Substitutions in a minibinder against Protein Ves

The binder covered a patch of Protein Ves made mostly of strands and loops, with a short stretch of helix. This surface mixed methionines and leucines, small alanines and glycines, and charged side chains of both signs.

Target sequence: MEYFDMRKMSVNLWRNAAGETREICTFPPAKRDFYWRASIASIAANGEFSLFPGMERIVTLLEGGEMLLESADRFNHTLKPFQPFAFAADQVVKAKLTAGQMSMDFNIMTRLDVCKAKVRIAERTFTTFGSRGGVVFVINGAWQLGDKLLTTDQGACWFDGRHTLRLLQPQGKLLFSEINWLAGHSPDQVQ

Starting binder sequence: PTDQFEIAAAVRELSEKYGWDVFRRVFRELQAANAKGVEEGASSEEVAERKREVLARAFREAARQ

Modelled complex:
């Protein structure tokens, strides 16, 4: 279990000056050759997503302006708040800001044929399944995870185990990314 | 062009130099300035100037702390 707080995260600046990324976690931890990775990006100018051959990326708009995501060969999609959108990360995808508005996005990347993520917004207490990876990011409200209180811009990631996220107040919103291993793979058996 | 990359570069500098809380506040203020400009029918130049003032104020305030 790794807890995180955006206030303590190192920032990576994009080469094209369009945005910045804060890496939340990877599996395996702290490895460049990861099977899955979670991050938060902010996009302040039109630009392109980095290429990650062999990966799937799911992008979820957290705050700010809607973005037009374009791949000339594949799609033209308007990214709306809290509506995850998945695409193969081996293609050039351009992000275009709506009316010059900046955006903030959650990103989860998974290695094709090894694991797969599902992203949803939770507004009530829930318990996860064991043998699955997870990332939670608090959008608002107070959420209890074990002995930790998580509030806005805080979260946790894990690689296995059963976890309960308890909403302590009547209202709250939390992004949950669940990572499932595909047939023939598990966290104990992957490199 | 509307100085999109100039504004983006300033936001990145604030984020890197002063951290998440300063970035979060500036992000919301820039969104508000943009939304107000659209509502009022302001030109892109007017909106860009309002954004520059948000950034200038943020740098001054962050330097005091």
């Amino acid at each position: 279990m790794e807890y995180f707080d955006m206030r303590k995260m190192s920032v990576n600046l994009w080469r094209n000056a369009a945005g910045e990324t804060r890496e939340i976690c990877t599996f395996p931890p702290a490895k460049r050759d990861f099977y899955w990775r979670a991050s938060i990006a902010s996009i302040a100018a039109n630009g392109e997503f980095s290429l990650f051959p062999g990966m799937e990326r799911i992008v979820t708009l957290l705050e700010g302006g809607e973005m037009l995501l374009e791949s000339a060969d594949r799609f033209n999609h308007t990214l709306k708040p809290f509506q995850p959108f998945a695409f193969a990360a081996d293609q050039v995808v351009k992000a275009k800001l709506t009316a010059g508005q900046m955006s903030m996005d959650f990103n989860i990347m998974t290695r094709l044929d090894v694991c797969k993520a599902k992203v949803r917004i939770a507004e009530r207490t829930f318990t996860t399944f064991g043998s699955r990876g997870g990332v939670v990011f608090v959008i608002n409200g107070a959420w209890q995870l074990g002995d930790k209180l998580l509030t806005t811009d805080q979260g946790a990631c894990w690689f296995d185990g059963r976890h309960t996220l308890r909403l302590l107040q009547p209202q709250g919103k939390l992004l949950f990314s669940e990572i499932n291993w595909l047939a023939g793979h598990s966290p104990d058996q992957v490199q | 062009p509307t100085d999109q990359f100039e504004i983006a570069a300033a936001v990145r500098e604030l984020s890197e130099k002063y951290g998440w809380d300063v970035f979060r506040r500036v992000f919301r203020e820039l969104q508000a300035a943009n939304a107000k400009g659209v509502e009022e029918g302001a030109s892109s130049e007017e909106v860009a100037e309002r954004k520059r003032e948000v950034l200038a104020r943020a740098f001054r305030e962050a330097a005091r702390q």

The 65-residue minibinder met the target mainly through its first two helices. Each round changed the working design, meaning the best one found so far, and was judged against it. All structures and effects on binding described here came from computation, and none from experiment.

1. Arg24Leu replaced an arginine in the binder's second helix that formed salt bridges with the target's Glu63 and Asp153 and rested against its Met104. The variant was far inferior by the score and was dropped. Leucine scarcely reached those three residues, and the binder's Phe23 also lost touch with Met104. A short, uncharged side chain probably left the two acids without the partner they had shared.

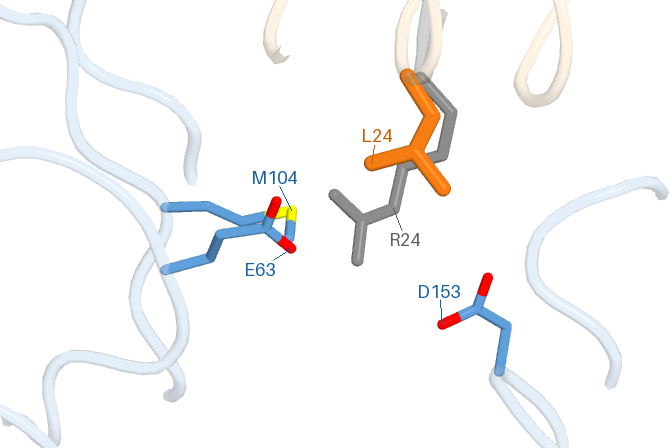
Arg24Leu beside the target's Glu63, Met104 and Asp153, with the old side chain in gray, the new one in orange and target residues in blue. Each close-up shows one of several predicted models, with close polar atoms joined by dashes; the discussion ignores those that don't recur across predictions.

2. Farther along the second helix, Ala35Arg put a long, charged side chain where alanine had only grazed the target's Gln101. By the score the two designs were comparable, so alanine stayed. The arginine found no lasting contact with the target, which suggested that this position lay too far out for extra length to help.

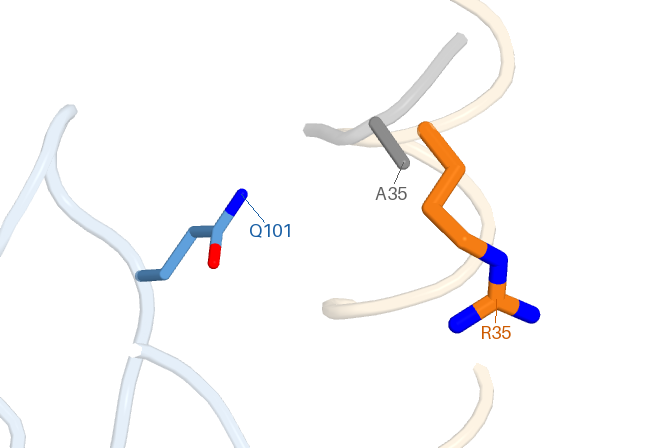
Ala35Arg near the target's Gln101.

3. Asn34Gln lengthened a second-helix amide that hydrogen-bonded to the backbone of the target's Ala99 and lay against its Gln101. The score was essentially level, and the substitution was not adopted. Glutamine preserved both contacts and added Gly100. Nearby, the binder's Gln31 left Gly64 for Gln101 and Met102, bonding to the latter's backbone. This target loop apparently accommodated either amide at position 34.

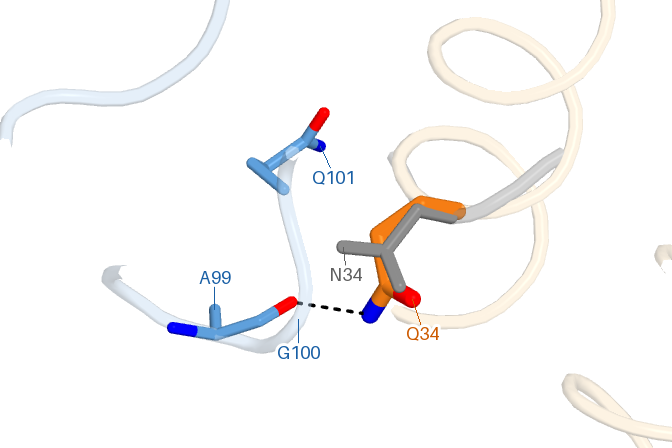
Asn34Gln with the target's Ala99, Gly100 and Gln101.

4. Phe23Val removed an aromatic ring in the second helix that sat against the target's Ser42 and Met104. The result was far inferior by the score, and phenylalanine was retained. The variant could not be placed on the target with confidence, so its contacts were unknown. Valine is much smaller and less suited to a helix, and it may have left a gap or unsettled the binder itself.

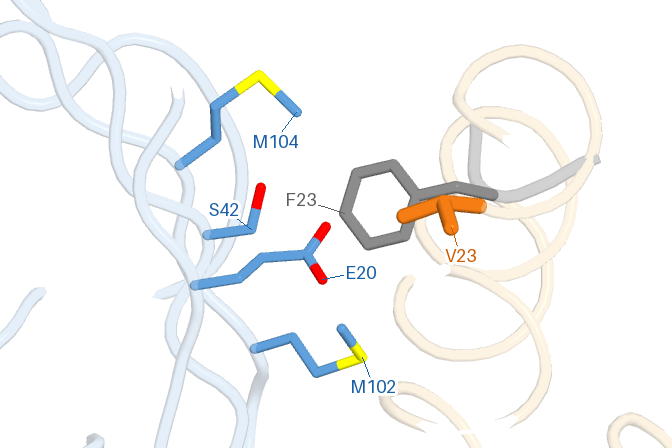
Phe23Val among the target's Glu20, Ser42, Met102 and Met104.

5. Arg28Lys exchanged one positive residue for another where the second helix made a salt bridge to the target's Glu63. Neither design was superior by the score, and arginine remained. Lysine formed the same bridge, while the binder's Phe23 picked up a contact with Met102. Either basic group seemed adequate here.

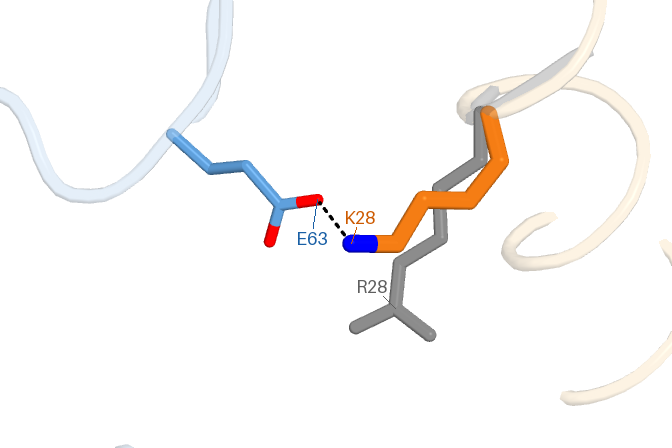
Arg28Lys beside the target's Glu63.

6. In the first helix, Ser15Asp introduced a negative charge where serine had hydrogen-bonded to the target's Glu20 and Arg22. This variant was superior by the score and became the working design. Aspartate formed a salt bridge with Arg22, but also lay against the similarly charged Glu20. Attraction to the arginine presumably outweighed repulsion from the glutamate.

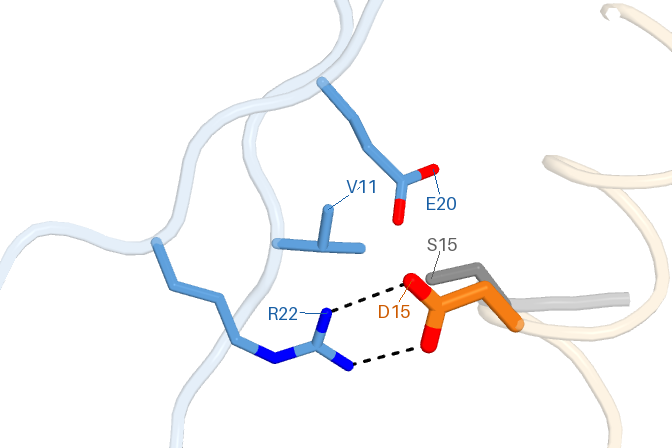
Ser15Asp with the target's Val11, Glu20 and Arg22.

7. Arg12Phe altered a first-helix arginine that leaned on the target's Leu13 and Ala17 without forming a salt bridge. It proved superior by the score and was carried forward alongside Asp15. The ring gave up Ala17 but spread across Leu13, Ala18, Gly19, Glu20, Ser42 and Ala44. Elsewhere in the binder, Phe5 reached Ala18, and Phe23 traded Met104 for Met102. With so many small residues, this part of the target probably offered a close fit to a flat, nonpolar ring.

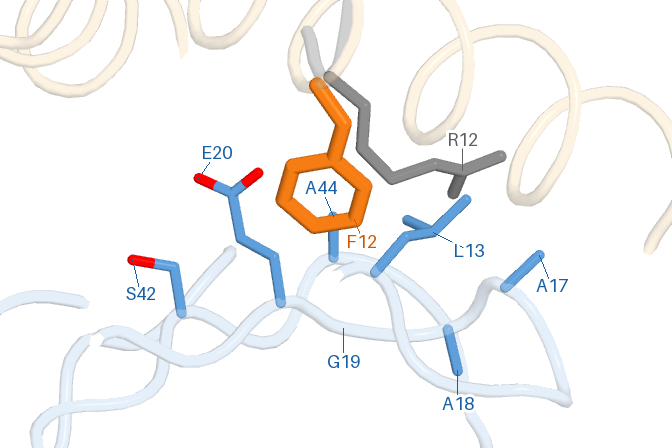
Arg12Phe over the target's Leu13, Ala17, Ala18, Gly19, Glu20, Ser42 and Ala44.

8. Asn34Gln was tried again, now with Phe12 and Asp15 in place. The binder's asparagine still bonded to the backbone of the target's Ala99 and touched its Gln101. The score showed no real difference, and the working design stood. Glutamine kept the bond and lay along Ala99, Gly100 and Gln101, but the binder's Val11 and Phe23 both lost contact with Met102. The gains and losses may have offset each other.

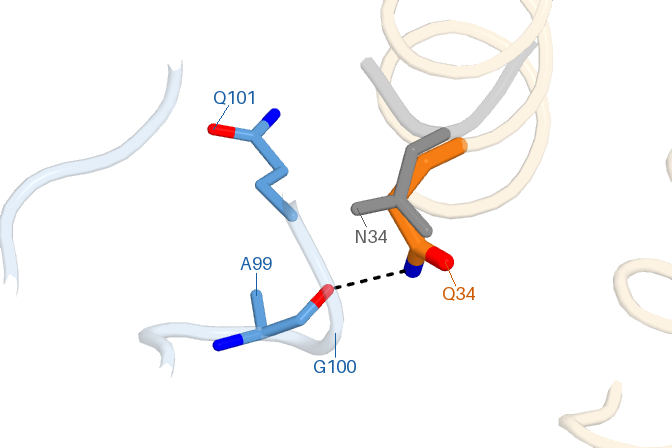
Asn34Gln against the target's Ala99, Gly100 and Gln101.

9. Gln4Leu and Trp20Met were made together. In the first helix, Gln4 had touched the target's Ala45 and hydrogen-bonded to the backbone of its Asn46. In the second, Trp20 had covered Met6, Arg7, Arg22, Met104 and Asp153, with a hydrogen bond to the last. The pair was inferior by the score and was discarded. Leu4 touched Ala45 and Gly100, while Met20 reached only Met6, Arg7 and Met104. Each substitution removed a hydrogen bond, so either or both could have been responsible.

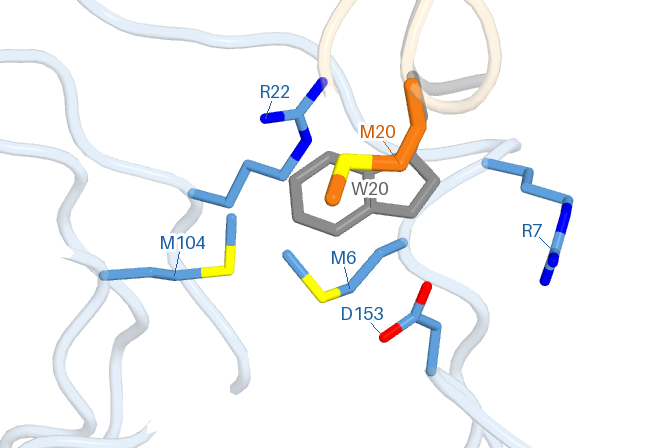
Trp20Met among the target's Met6, Arg7, Arg22, Met104 and Asp153.

10. Ser43Thr added a methyl group to a binder loop residue that had no persistent contact with the target. The designs were on a par by the score, and serine was kept. Threonine also stayed clear of the target, as might be expected of a conservative change away from the interface.

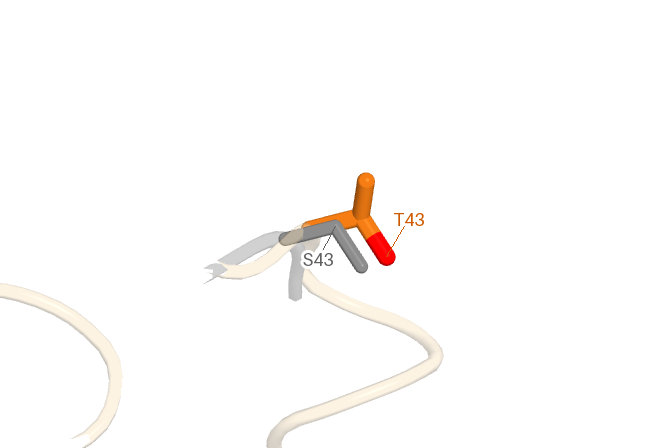
Ser43Thr, with no target residue near enough to be shown.

11. Asp15Leu placed a nonpolar side chain where the binder's aspartate paired with the target's Arg22 and sat close to its Glu20. By the score, leucine was inferior, so aspartate stayed. Leucine touched the target's Val11, Glu20 and Arg22 but could form no salt bridge. The binder also lost the contact of Phe5 with Ala18 and the bond from Asn34 to Ala99. Nonpolar contact seemed a poor exchange for the charge pair, even with the repulsion from Glu20 gone.

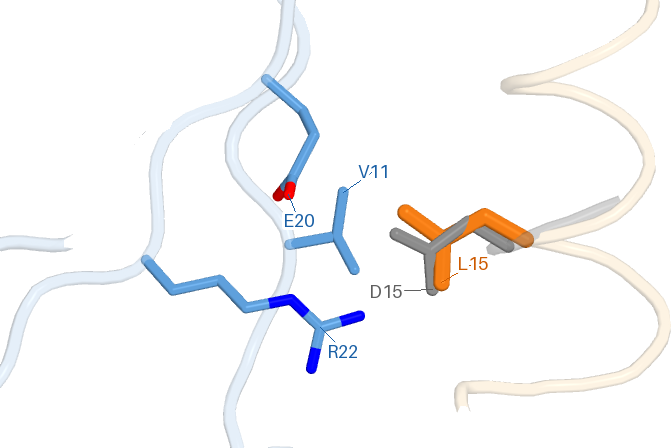
Asp15Leu beside the target's Val11, Glu20 and Arg22.

12. Asp15Arg reversed the charge at the same position, where aspartate had been drawn to the target's Arg22 and opposed by its Glu20. The variant came out inferior by the score and was set aside. Arginine bridged to Glu20 and touched the target's Val11, but now brought a like charge near Arg22. The binder's Phe12, Phe23 and Phe27 lost touch with Ala18, Ser42 and Met104, respectively. The two possible salt bridges were thus not interchangeable, perhaps because the longer side chain disturbed the packing around it.

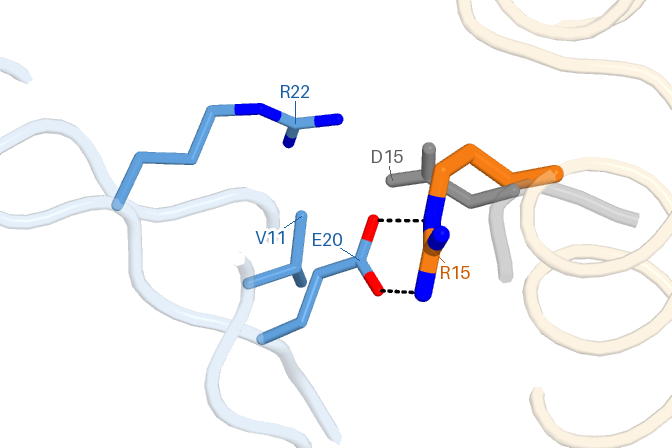
Asp15Arg with the target's Val11, Glu20 and Arg22.

13. Trp20Tyr substituted a smaller aromatic for the tryptophan that spanned the target's Met6, Arg7, Arg22 and Met104 and hydrogen-bonded to its Asp153. The score hardly moved, and tryptophan remained. Tyrosine reproduced all of these contacts except Met104, though the binder's Asn34 lost its bond to Ala99. An aromatic ring bearing a hydrogen-bond donor appeared to serve in either form.

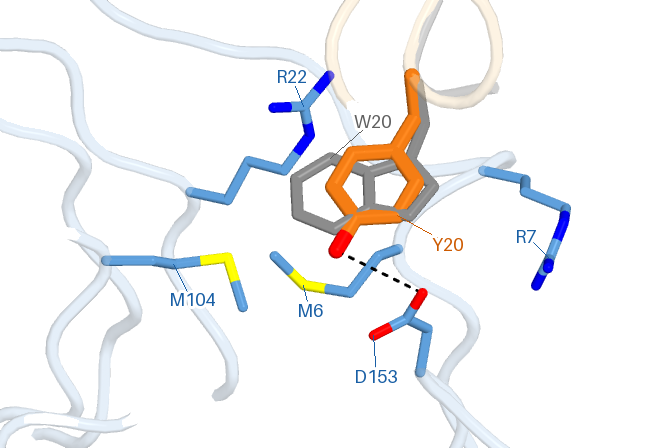
Trp20Tyr among the target's Met6, Arg7, Arg22 and Asp153.

14. Phe12Lys put a flexible, positive side chain in place of the ring that lay over the target's Leu13, Ala18, Gly19, Glu20, Ser42 and Ala44. Lysine was inferior by the score and was not kept. It touched just Leu13 and Ala17, as the original arginine had, although the binder's Phe23 regained Met104. The resemblance between the two basic residues supported the idea that broad coverage by the ring was what helped.

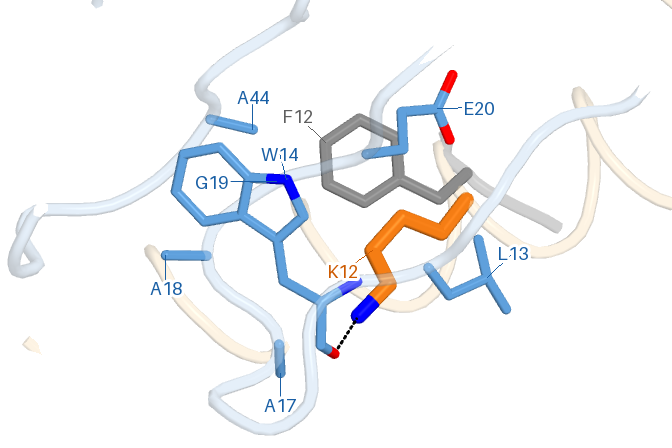
Phe12Lys near the target's Leu13, Ala17, Ala18, Gly19, Glu20 and Ala44.

15. Gln31Asn and Asn34Gln together swapped two amides in the second helix. Gln31 had rested on the target's Gly64, while Asn34 had bonded to the backbone of Ala99 and touched Gln101. The double variant was superior by the score and became the working design. Asn31 lay against Gln101 and Met102, hydrogen-bonding through its own backbone to the former and also bonding to the backbone of the latter. Gln34 held the Ala99 bond and touched Gly100 and Gln101.

Because Asn34Gln alone had made no difference in round 8, the gain probably involved Asn31, by itself or in partnership with Gln34. Gln31 had made similar contacts in round 3 without benefit, so contacts alone did not fully explain the result.

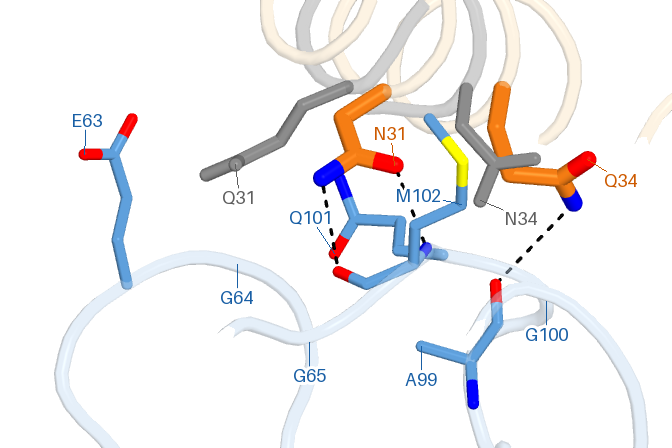
Gln31Asn and Asn34Gln near the target's Gly64, Ala99, Gly100, Gln101 and Met102.

16. Asp15Ser was combined with Phe27Pro. Asp15 had paired with the target's Arg22 next to Glu20, and Phe27, in the middle of the second helix, had covered Glu63, Gly64, Met102, Ser103 and Met104. By the score this combination was far inferior, and both substitutions were rejected. Serine again hydrogen-bonded to Glu20 and Arg22, while proline only brushed Met102. Smaller shifts occurred at the binder's Phe5, Asn31 and Gln34. Round 6 suggested that returning to serine explained part of the drop. Proline, which removed a broad contact and tends to disrupt helices, probably added to it, but was not tested alone.

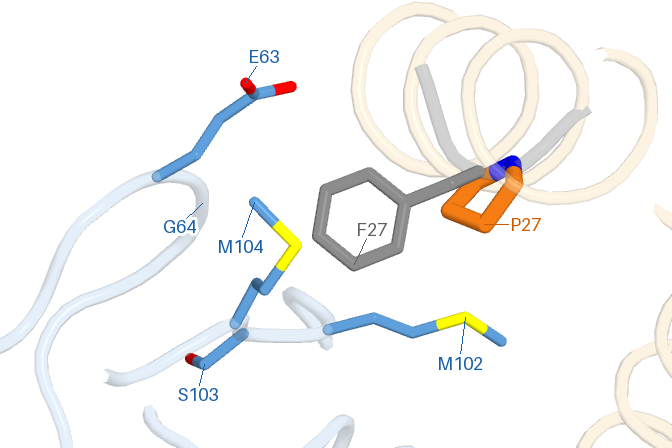
Phe27Pro beside the target's Glu63, Gly64, Met102, Ser103 and Met104.

The best design overall came from round 15 and carried Arg12Phe, Ser15Asp, Gln31Asn and Asn34Gln. It was far superior to the starting binder by the score, and its interface was predicted with confidence.

Final binder sequence: PTDQFEIAAAVFELDEKYGWDVFRRVFRELNAAQAKGVEEGASSEEVAERKREVLARAFREAARQ

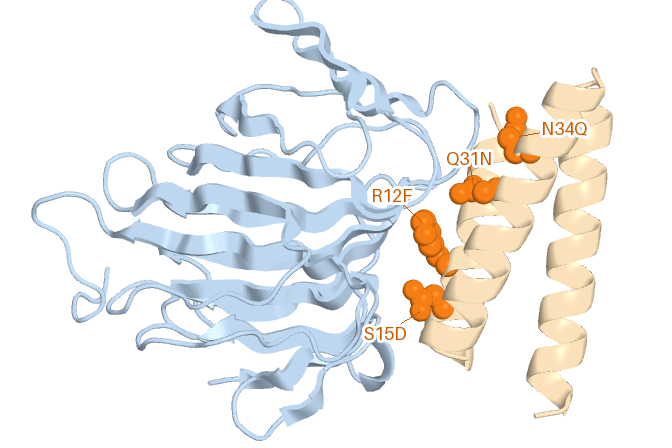
The whole final complex, with the target in pale blue, the binder in pale orange and the side chains that differ from the start as orange spheres.

For this target, the predictions favored aromatic side chains at the heart of the interface. The binder's position 12 did best with phenylalanine over the small residues near the target's Leu13, and position 20 accepted tryptophan or tyrosine bonded to Asp153. Phe23 against Ser42 and Phe27 across Met102 to Met104 also appeared worth keeping, though the evidence for Phe27 came from a double substitution.

Around these rings, the predictions favored well-placed charges: aspartate at binder position 15 for the target's Arg22, arginine at 24 for Glu63 and Asp153, and arginine or lysine at 28 for Glu63. Asn31 with Gln34 was the preferred amide pair for the loop from Ala99 to Met102, while the changes at 35 and 43 offered nothing. The choices to avoid, as modelled, were a basic residue at 12, leucine or arginine at 15, valine at 23, leucine at 24, Leu4 combined with Met20, and probably proline at 27.